# Designing a minibinder for a Streptomyces peptidase inhibitor

The target is a peptidase inhibitor from Streptomyces.

Target sequence: MKFGTRRSVAVLAAGMGVFAASLSSAPAAQADSLGCPVAYVCFYSADGATTGYFQDITATWQTLSASRGAAAVFNARLRNGALLHFTNGATRCVRPGENRNDLRKIGTVDKIRIVTSDNC

Starting binder: SKLLRAIDEKMEEFNQVVAAVGPKDEKKLKAAFKRVLTEVEAKVSDSDEDKKLFEEFEKVMSGFLNMVLSMQ

The predicted pose of the binder on its target:
Amino acid sequence: MKFGTRRSVAVLAAGMGVFAASLSSAPAAQADSLGCPVAYVCFYSADGATTGYFQDITATWQTLSASRGAAAVFNARLRNGALLHFTNGATRCVRPGENRNDLRKIGTVDKIRIVTSDNC
Amino acid sequence: SKLLRAIDEKMEEFNQVVAAVGPKDEKKLKAAFKRVLTEVEAKVSDSDEDKKLFEEFEKVMSGFLNMVLSMQ
């Protein structure tokens, strides 16, 4: 029985192989460049890479860092509008299920606030 | 709930199709979109809650498809 430890290691190696495959998920990140999980608001660069994921309903603005100046946004929430702020003072509402690929024509997006209303 | 779980699973499947097919193949993307909606709709009960939730999901899926097709 105690010498069966070597055989148990073989079973653990199979489990560790699955974990190691998960660590190689860099292709999954590239494969999900346009993906946006349900209940998130996602920002995208002009190249189509996802630059940020937001899910919190907040009373105040959330400042964008990696998503500052994003080209596109998608609101994958079933409820709750995403209010966007731009450095020029403009604001825009992205309703549940809506997207915009024209953000840079408006300005440089610099803040987001997910609100309880669908229509901001 | 059974419908919310189906929504999560099928939205994830659609994201994977988009990644594999890319934004150029509108026909395949629209076919996958329709299949996902049909499969989620099959989980909708007779309740007004489920019907409203499915309508919201359809809006989300339409928005996502539009985004993918418009980034060309």

All structures and effects described here are computed, and remain predictions unverified by measurement.

## Helix 3 and helix 1

The first design changes binder Phe64 to His, in helix 3. The starting binder has no reliable placement on the target, so the phenylalanine's contacts are unknown. Is this design at least as good? Yes, it is predicted to be far better, and it becomes the template, the best design so far, on which further substitutions are made. His64 lies against target Gly35, Cys36 and Phe74 and hydrogen-bonds to the Cys36 backbone. Histidine keeps a flat ring while adding polar nitrogens, which probably suits a site lined partly by backbone.

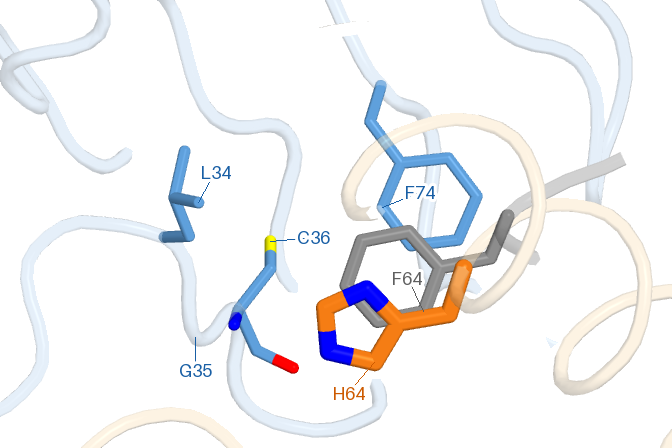
Phe64 to His near target Leu34, Gly35, Cys36 and Phe74, with the old side chain gray, the new one orange and target residues blue. In every panel, a dashed line is a polar contact in that particular model; the text goes by what most predictions agree on, which may be fewer bonds.

Binder Leu4, in helix 1, only grazes target Leu78. What is Leu4 to Val likely to do to binding? Likely diminish it. Valine makes no lasting contact, binder Met67 leaves target Ala72, and binder Lys52 approaches the similarly charged target Arg79. The shorter, less helix-friendly side chain may unsettle the binder's fit.

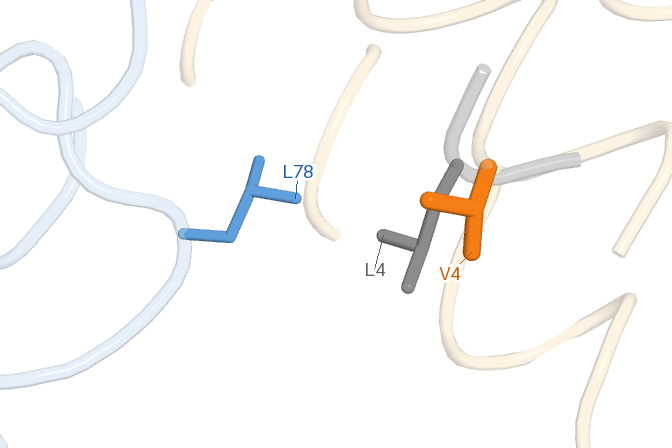
Leu4 to Val, with target Leu78.

Next come Asn15 to Leu, Glu56 to Phe and Met71 to Phe. In the template, Asn15 touches target Gly35 and hydrogen-bonds to the Cys36 backbone, Glu56 forms a salt bridge with target Arg79, and Met71 rests on target Leu34, Tyr44 and Gly48. Is this design worse at binding? Yes, it is predicted to be far worse, with no dependable placement. Losing two polar interactions could explain that, but no single substitution can be blamed.

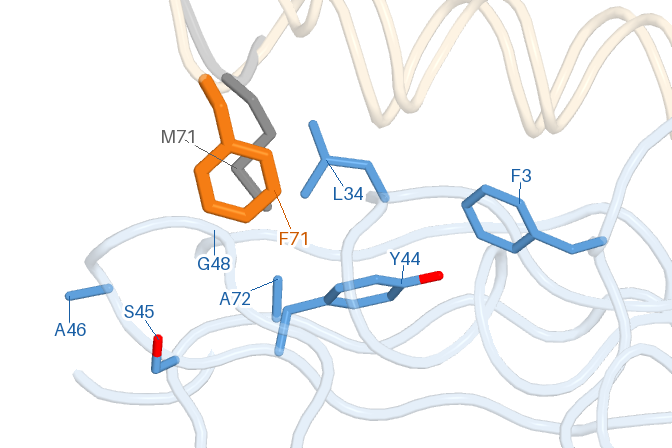
Met71 to Phe, with target residues including Leu34, Tyr44 and Gly48.

## The binder's loop and the contact with target Arg79

Binder Pro23, in a loop, sits against target Leu34, while Glu56 pairs with target Arg79. Does combining Pro23 to Ile with Glu56 to Trp damage the interface? Yes, binding likely suffers greatly. The binder shifts, with Ile23 meeting target Leu34 and Gly48, and Trp56 meeting target Ala76, Leu78 and Gly97. Despite some gains along helix 3, binder Met11 leaves target Val38 and Asn15 loses its hydrogen bond. The bulky tryptophan or the loss of proline's rigidity may be displacing helix 1.

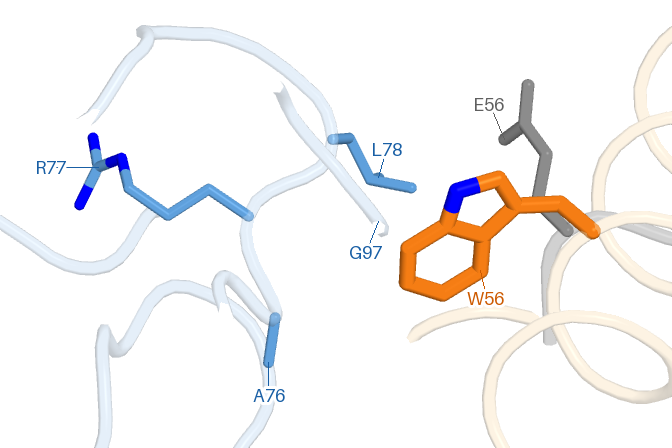
Glu56 to Trp near target Ala76, Arg77, Leu78 and Gly97, with the old binder laid onto the new pose.

Now take Glu56 to Asp, Gly63 to Glu and Met71 to Ile. Glu56 reaches target Arg79, the Gly63 backbone hydrogen-bonds to target Asn99, and Met71 touches target Leu34, Tyr44 and Gly48. Will the target be bound less tightly? Yes, much less tightly by prediction, and no credible complex emerges. Aspartate shortens the reach, glutamate adds bulk at a close approach, and isoleucine branches near the backbone. Any of these might contribute.

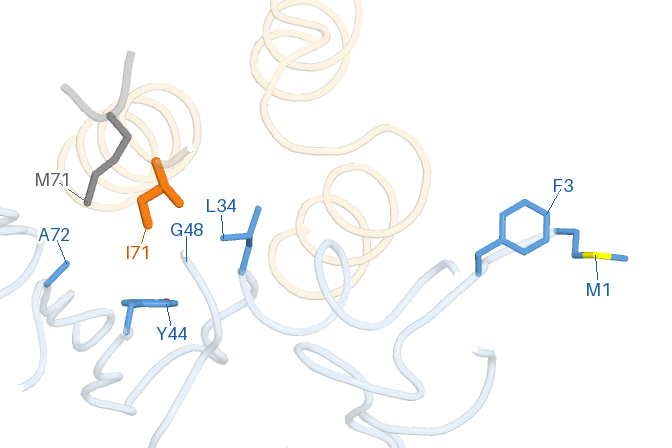
Met71 to Ile, with target residues including Leu34, Tyr44, Gly48 and Ala72.

## Along the binder's contact face

Binder Met67 lies across target Tyr44, Ala72, Phe74 and Asn99. Should Met67 to Phe bind worse than the template? No, it should bind about the same, and the template stays. The ring keeps those partners and adds target Leu34, while the His64 hydrogen bond moves to the Leu34 backbone. However, binder Asn66 loses a hydrogen bond to target Asn99 and Met71 leaves target Tyr44, so gains and losses plausibly cancel.

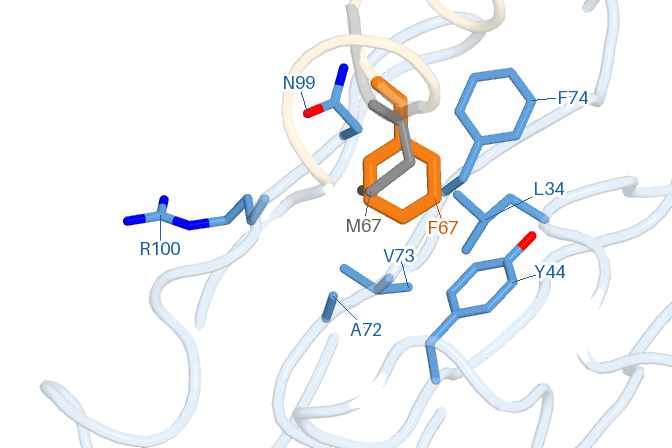
Met67 to Phe, with target residues including Leu34, Tyr44, Ala72, Phe74 and Asn99.

Consider Ile7 to Leu with Glu56 to Lys. Binder Ile7 nestles against target Val38 and Leu78, and Glu56 has its salt bridge to target Arg79. Does this design at least match the template? No, it is predicted to fall far short, without a settled position on the target. A positive lysine facing arginine is a likely cause, though the reshaped side chain at position 7 may also matter.

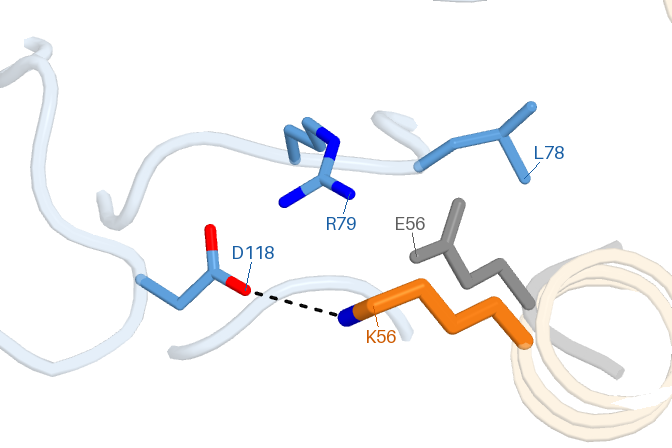
Glu56 to Lys, with target Leu78, Arg79 and Asp118.

Binder Met67 and Met71 share target Tyr44, with the first also touching Ala72, Phe74 and Asn99, and the second Leu34 and Gly48. What are Met67 to Phe and Met71 to Phe likely to do together? Likely enhance binding, and both enter the template. Phe67 adds target Leu34, Phe71 covers target Leu34, Asp47 and Gly48, and His64 again bonds to the Leu34 backbone. Since Phe67 alone was neutral, Phe71 appears to supply the gain, at least with Phe67 beside it. Its broad ring may cover this target loop better than methionine does.

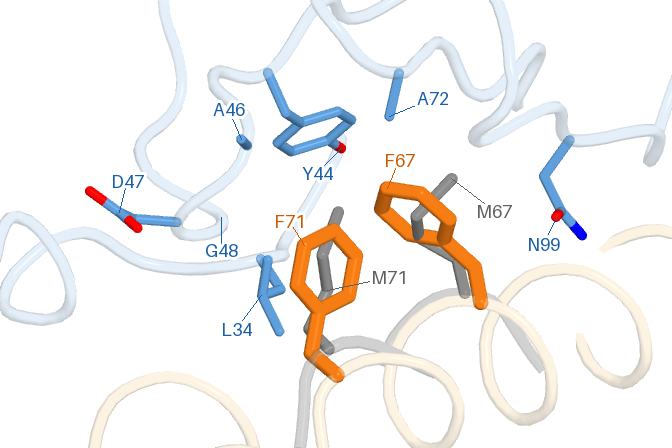
Met67 to Phe and Met71 to Phe, with target residues including Leu34, Tyr44, Asp47 and Gly48.

The next design pairs Ala6 to Val with Glu56 to Leu. Binder Ala6 makes no regular contact, whereas Glu56 both leans on target Arg79 and pairs with its charge. Is this design a worse binder? No, it is predicted to be better, and both substitutions carry forward. Val6 stays clear of the target, Leu56 lies against target Leu78 and Arg79, and binder Ile7 picks up contact with target Val38. The salt bridge is evidently dispensable here. Leucine may suit the neighboring leucine and arginine's hydrocarbon stem, although Val6 could share the credit.

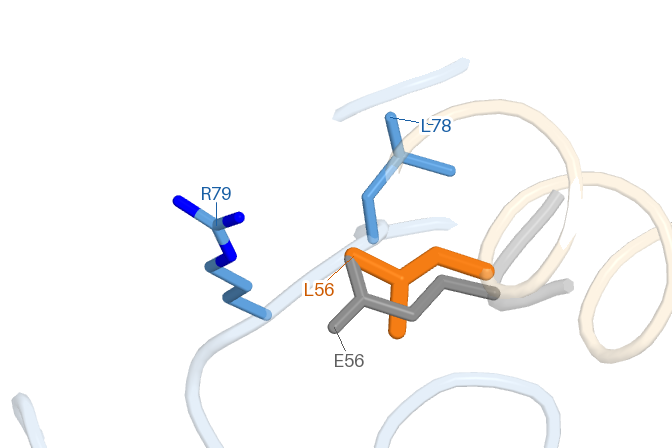
Glu56 to Leu, with target Leu78 and Arg79.

## Binder positions off the contact face

Binder Phe14, in helix 1, has no consistent contact with the target. Does Phe14 to Tyr damage the interface? No, it likely benefits binding, and Tyr14 joins the template. It too stays off the target. Binder Val60 gains target Phe74, while His64 leaves target Gly35 and Phe67 leaves target Leu34. These small rearrangements do not clearly explain the improvement.

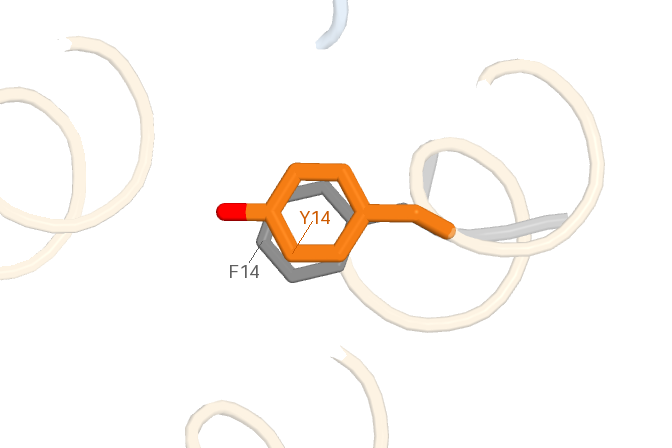
Phe14 to Tyr, with no target residue near enough to draw.

Binder Arg35 and Val36 in helix 2, and Leu69 in helix 3, also lack steady target contacts. Will the target be bound less tightly after Arg35 to Lys, Val36 to Ala and Leu69 to Lys? No, more tightly according to the prediction, so all three enter the template. None of the new residues engages the target, leaving the gain unexplained by contacts. An effect on the binder's own fold is possible.

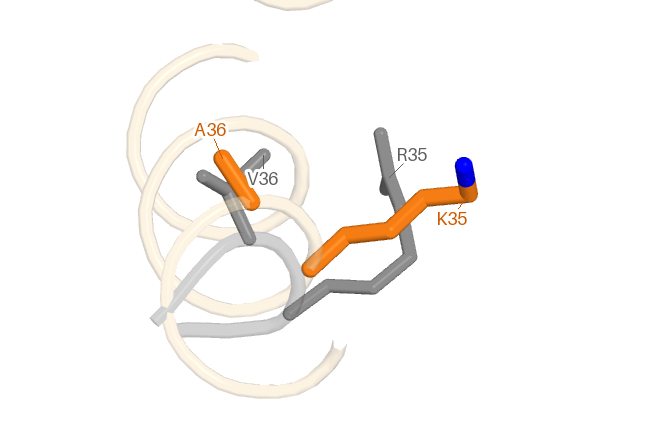
Arg35 to Lys and Val36 to Ala, with no target residue near enough to draw.

## The surface around target Leu34, Tyr44 and Phe74

Binder His64 now hydrogen-bonds to the target's Leu34 backbone and rests against its Phe74. Should His64 to Lys bind worse? Yes, it should bind far worse, and the binder no longer finds a reliable position. Lysine can donate hydrogen bonds, but its flexible chain and full charge probably fit poorly where a compact ring sat.

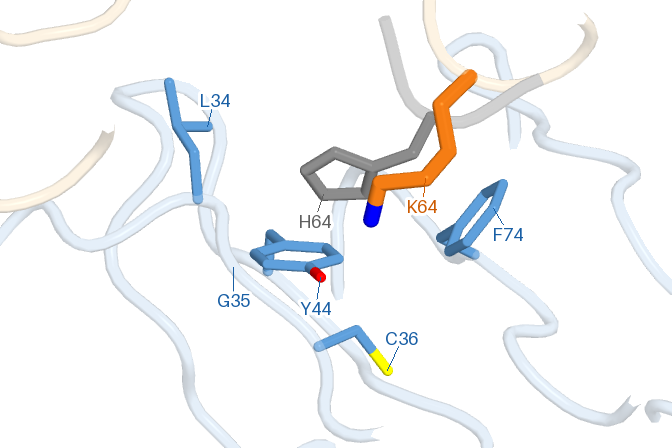
His64 to Lys, laid onto the earlier design's pose, with target Leu34, Gly35, Cys36, Tyr44 and Phe74.

Can His64 to Tyr, replacing those same contacts with target Leu34 and Phe74, equal the template? No, it is predicted to fall well below it. Tyr64 touches target Leu34, Gly35 and Phe74 and hydrogen-bonds to the Cys36 backbone, and binder Gly63 bonds to target Asn99. Yet binder Leu56 loses target Arg79 and Val60 loses target Phe74, suggesting that the longer side chain nudges helix 3 out of place. Taken with phenylalanine and lysine, this points to a site that needs a ring both small and polar.

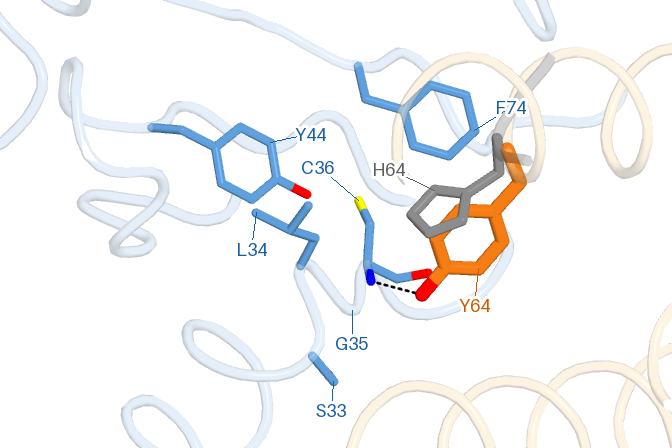
His64 to Tyr, with target residues including Leu34, Gly35, Cys36 and Phe74.

Binder Lys59 skims target Pro96 and Gly97, Phe67 covers target Tyr44, Ala72, Phe74 and Asn99, and Phe71 covers target Leu34, Asp47 and Gly48. What are Lys59 to Phe, Phe67 to Leu and Phe71 to Tyr likely to do? Likely diminish binding sharply. Phe59 settles onto target Pro96 and Gly97, and Tyr71 adds a hydrogen bond to the target's Ser45 backbone, but Leu67 misses target Ala72 and Leu56 leaves target Arg79. The new contacts may cost the helix its overall fit, though the responsible substitution is unclear.

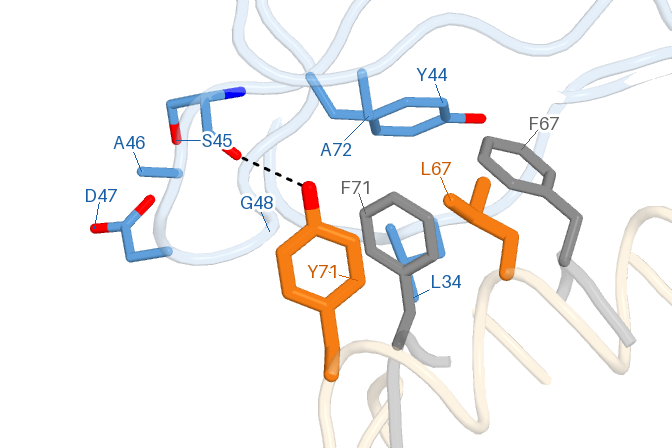
Phe71 to Tyr and Phe67 to Leu, with target residues including Leu34, Tyr44, Ser45 and Ala72.

Binder Asn15 touches target Gly35 and Cys36, bonding to the latter's backbone, while Phe67 spans target Tyr44, Ala72, Phe74 and Asn99. Is a design with Asn15 to Trp and Phe67 to His worse at binding? Yes, it is predicted to be much worse, with no trustworthy placement. Tryptophan may crowd the target backbone, and histidine may be too polar for a largely hydrophobic patch. Either could account for the loss.

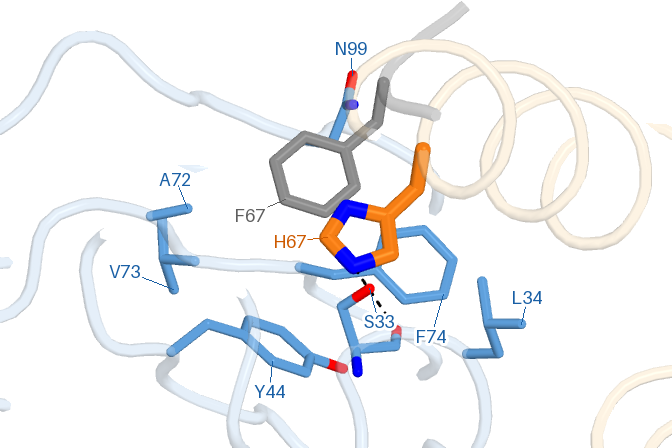
Phe67 to His, with target residues including Tyr44, Ala72, Phe74 and Asn99.

Binder Glu12 has no lasting target contact, and Phe67 still sits on target Tyr44, Ala72, Phe74 and Asn99. Does Glu12 to Met with Phe67 to Leu damage the interface? No, binding likely holds, and the template is unchanged. Met12 stays off the target, and Leu67 keeps all those partners except Ala72, which binder Phe71 takes up. Binder Gly63 and Ser70 gain contacts while Leu56 and Val60 lose some. Position 67 thus seems to accept several hydrophobic side chains, which casts suspicion on Phe59 or Tyr71 in the earlier design containing Leu67.

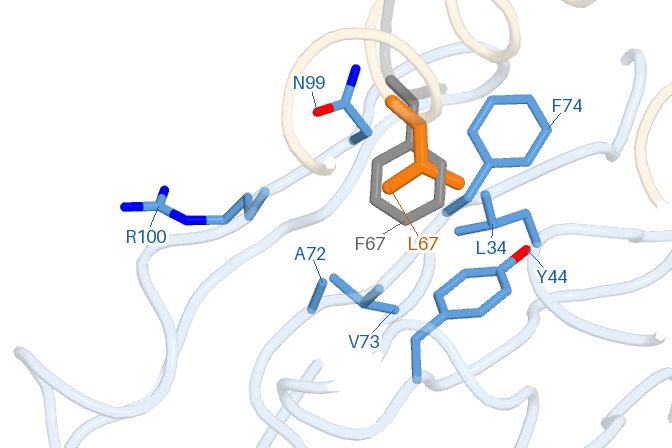
Phe67 to Leu, with target residues including Tyr44, Ala72, Phe74 and Asn99.

## The whole interface

The best design is the last template, which is predicted to bind far better than the starting binder and has a confidently modelled interface.

Final binder: SKLLRVIDEKMEEYNQVVAAVGPKDEKKLKAAFKKALTEVEAKVSDSDEDKKLFELFEKVMSGHLNFVKSFQ

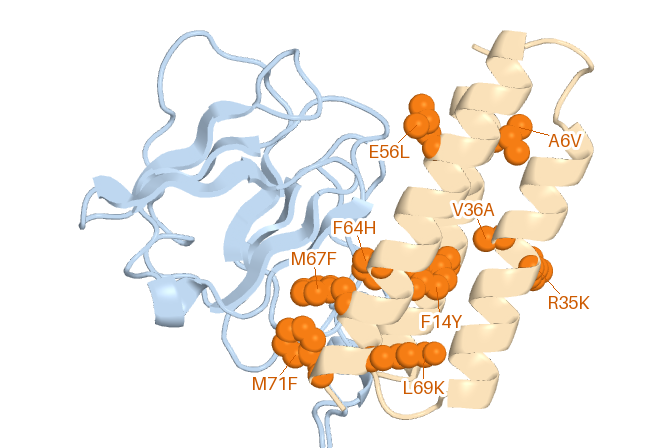
The final complex, with the target pale blue, the binder pale orange and side chains that differ from the start as orange spheres.

The predictions favor a largely hydrophobic face on helix 3, anchored by a small polar ring. That ring is binder His64, which meets target Phe74 and bonds to the backbone around target Leu34 to Cys36. Position 67 needs a hydrophobic side chain over target Tyr44 and Phe74, and with phenylalanine there, Phe71 is favored against target Leu34, Asp47 and Gly48. Binder Leu56 and Val60 extend the face toward target Leu78 and Arg79.

Elsewhere on the binder, the predictions favor keeping Leu4, along with Ile7 and Met11 against target Val38, and Val18, Pro23 and Val68 around target Leu34. Asn15 supplies a second hydrogen bond to the target backbone.

Phenylalanine, tyrosine and lysine are the residues to avoid at binder position 64. Less certainly, because these changes came in combinations, the predictions also argue against replacing Asn15 with a hydrophobic residue, adding bulk at Gly63, making position 67 polar, or putting a large aromatic or positive side chain at position 56, opposite target Arg79.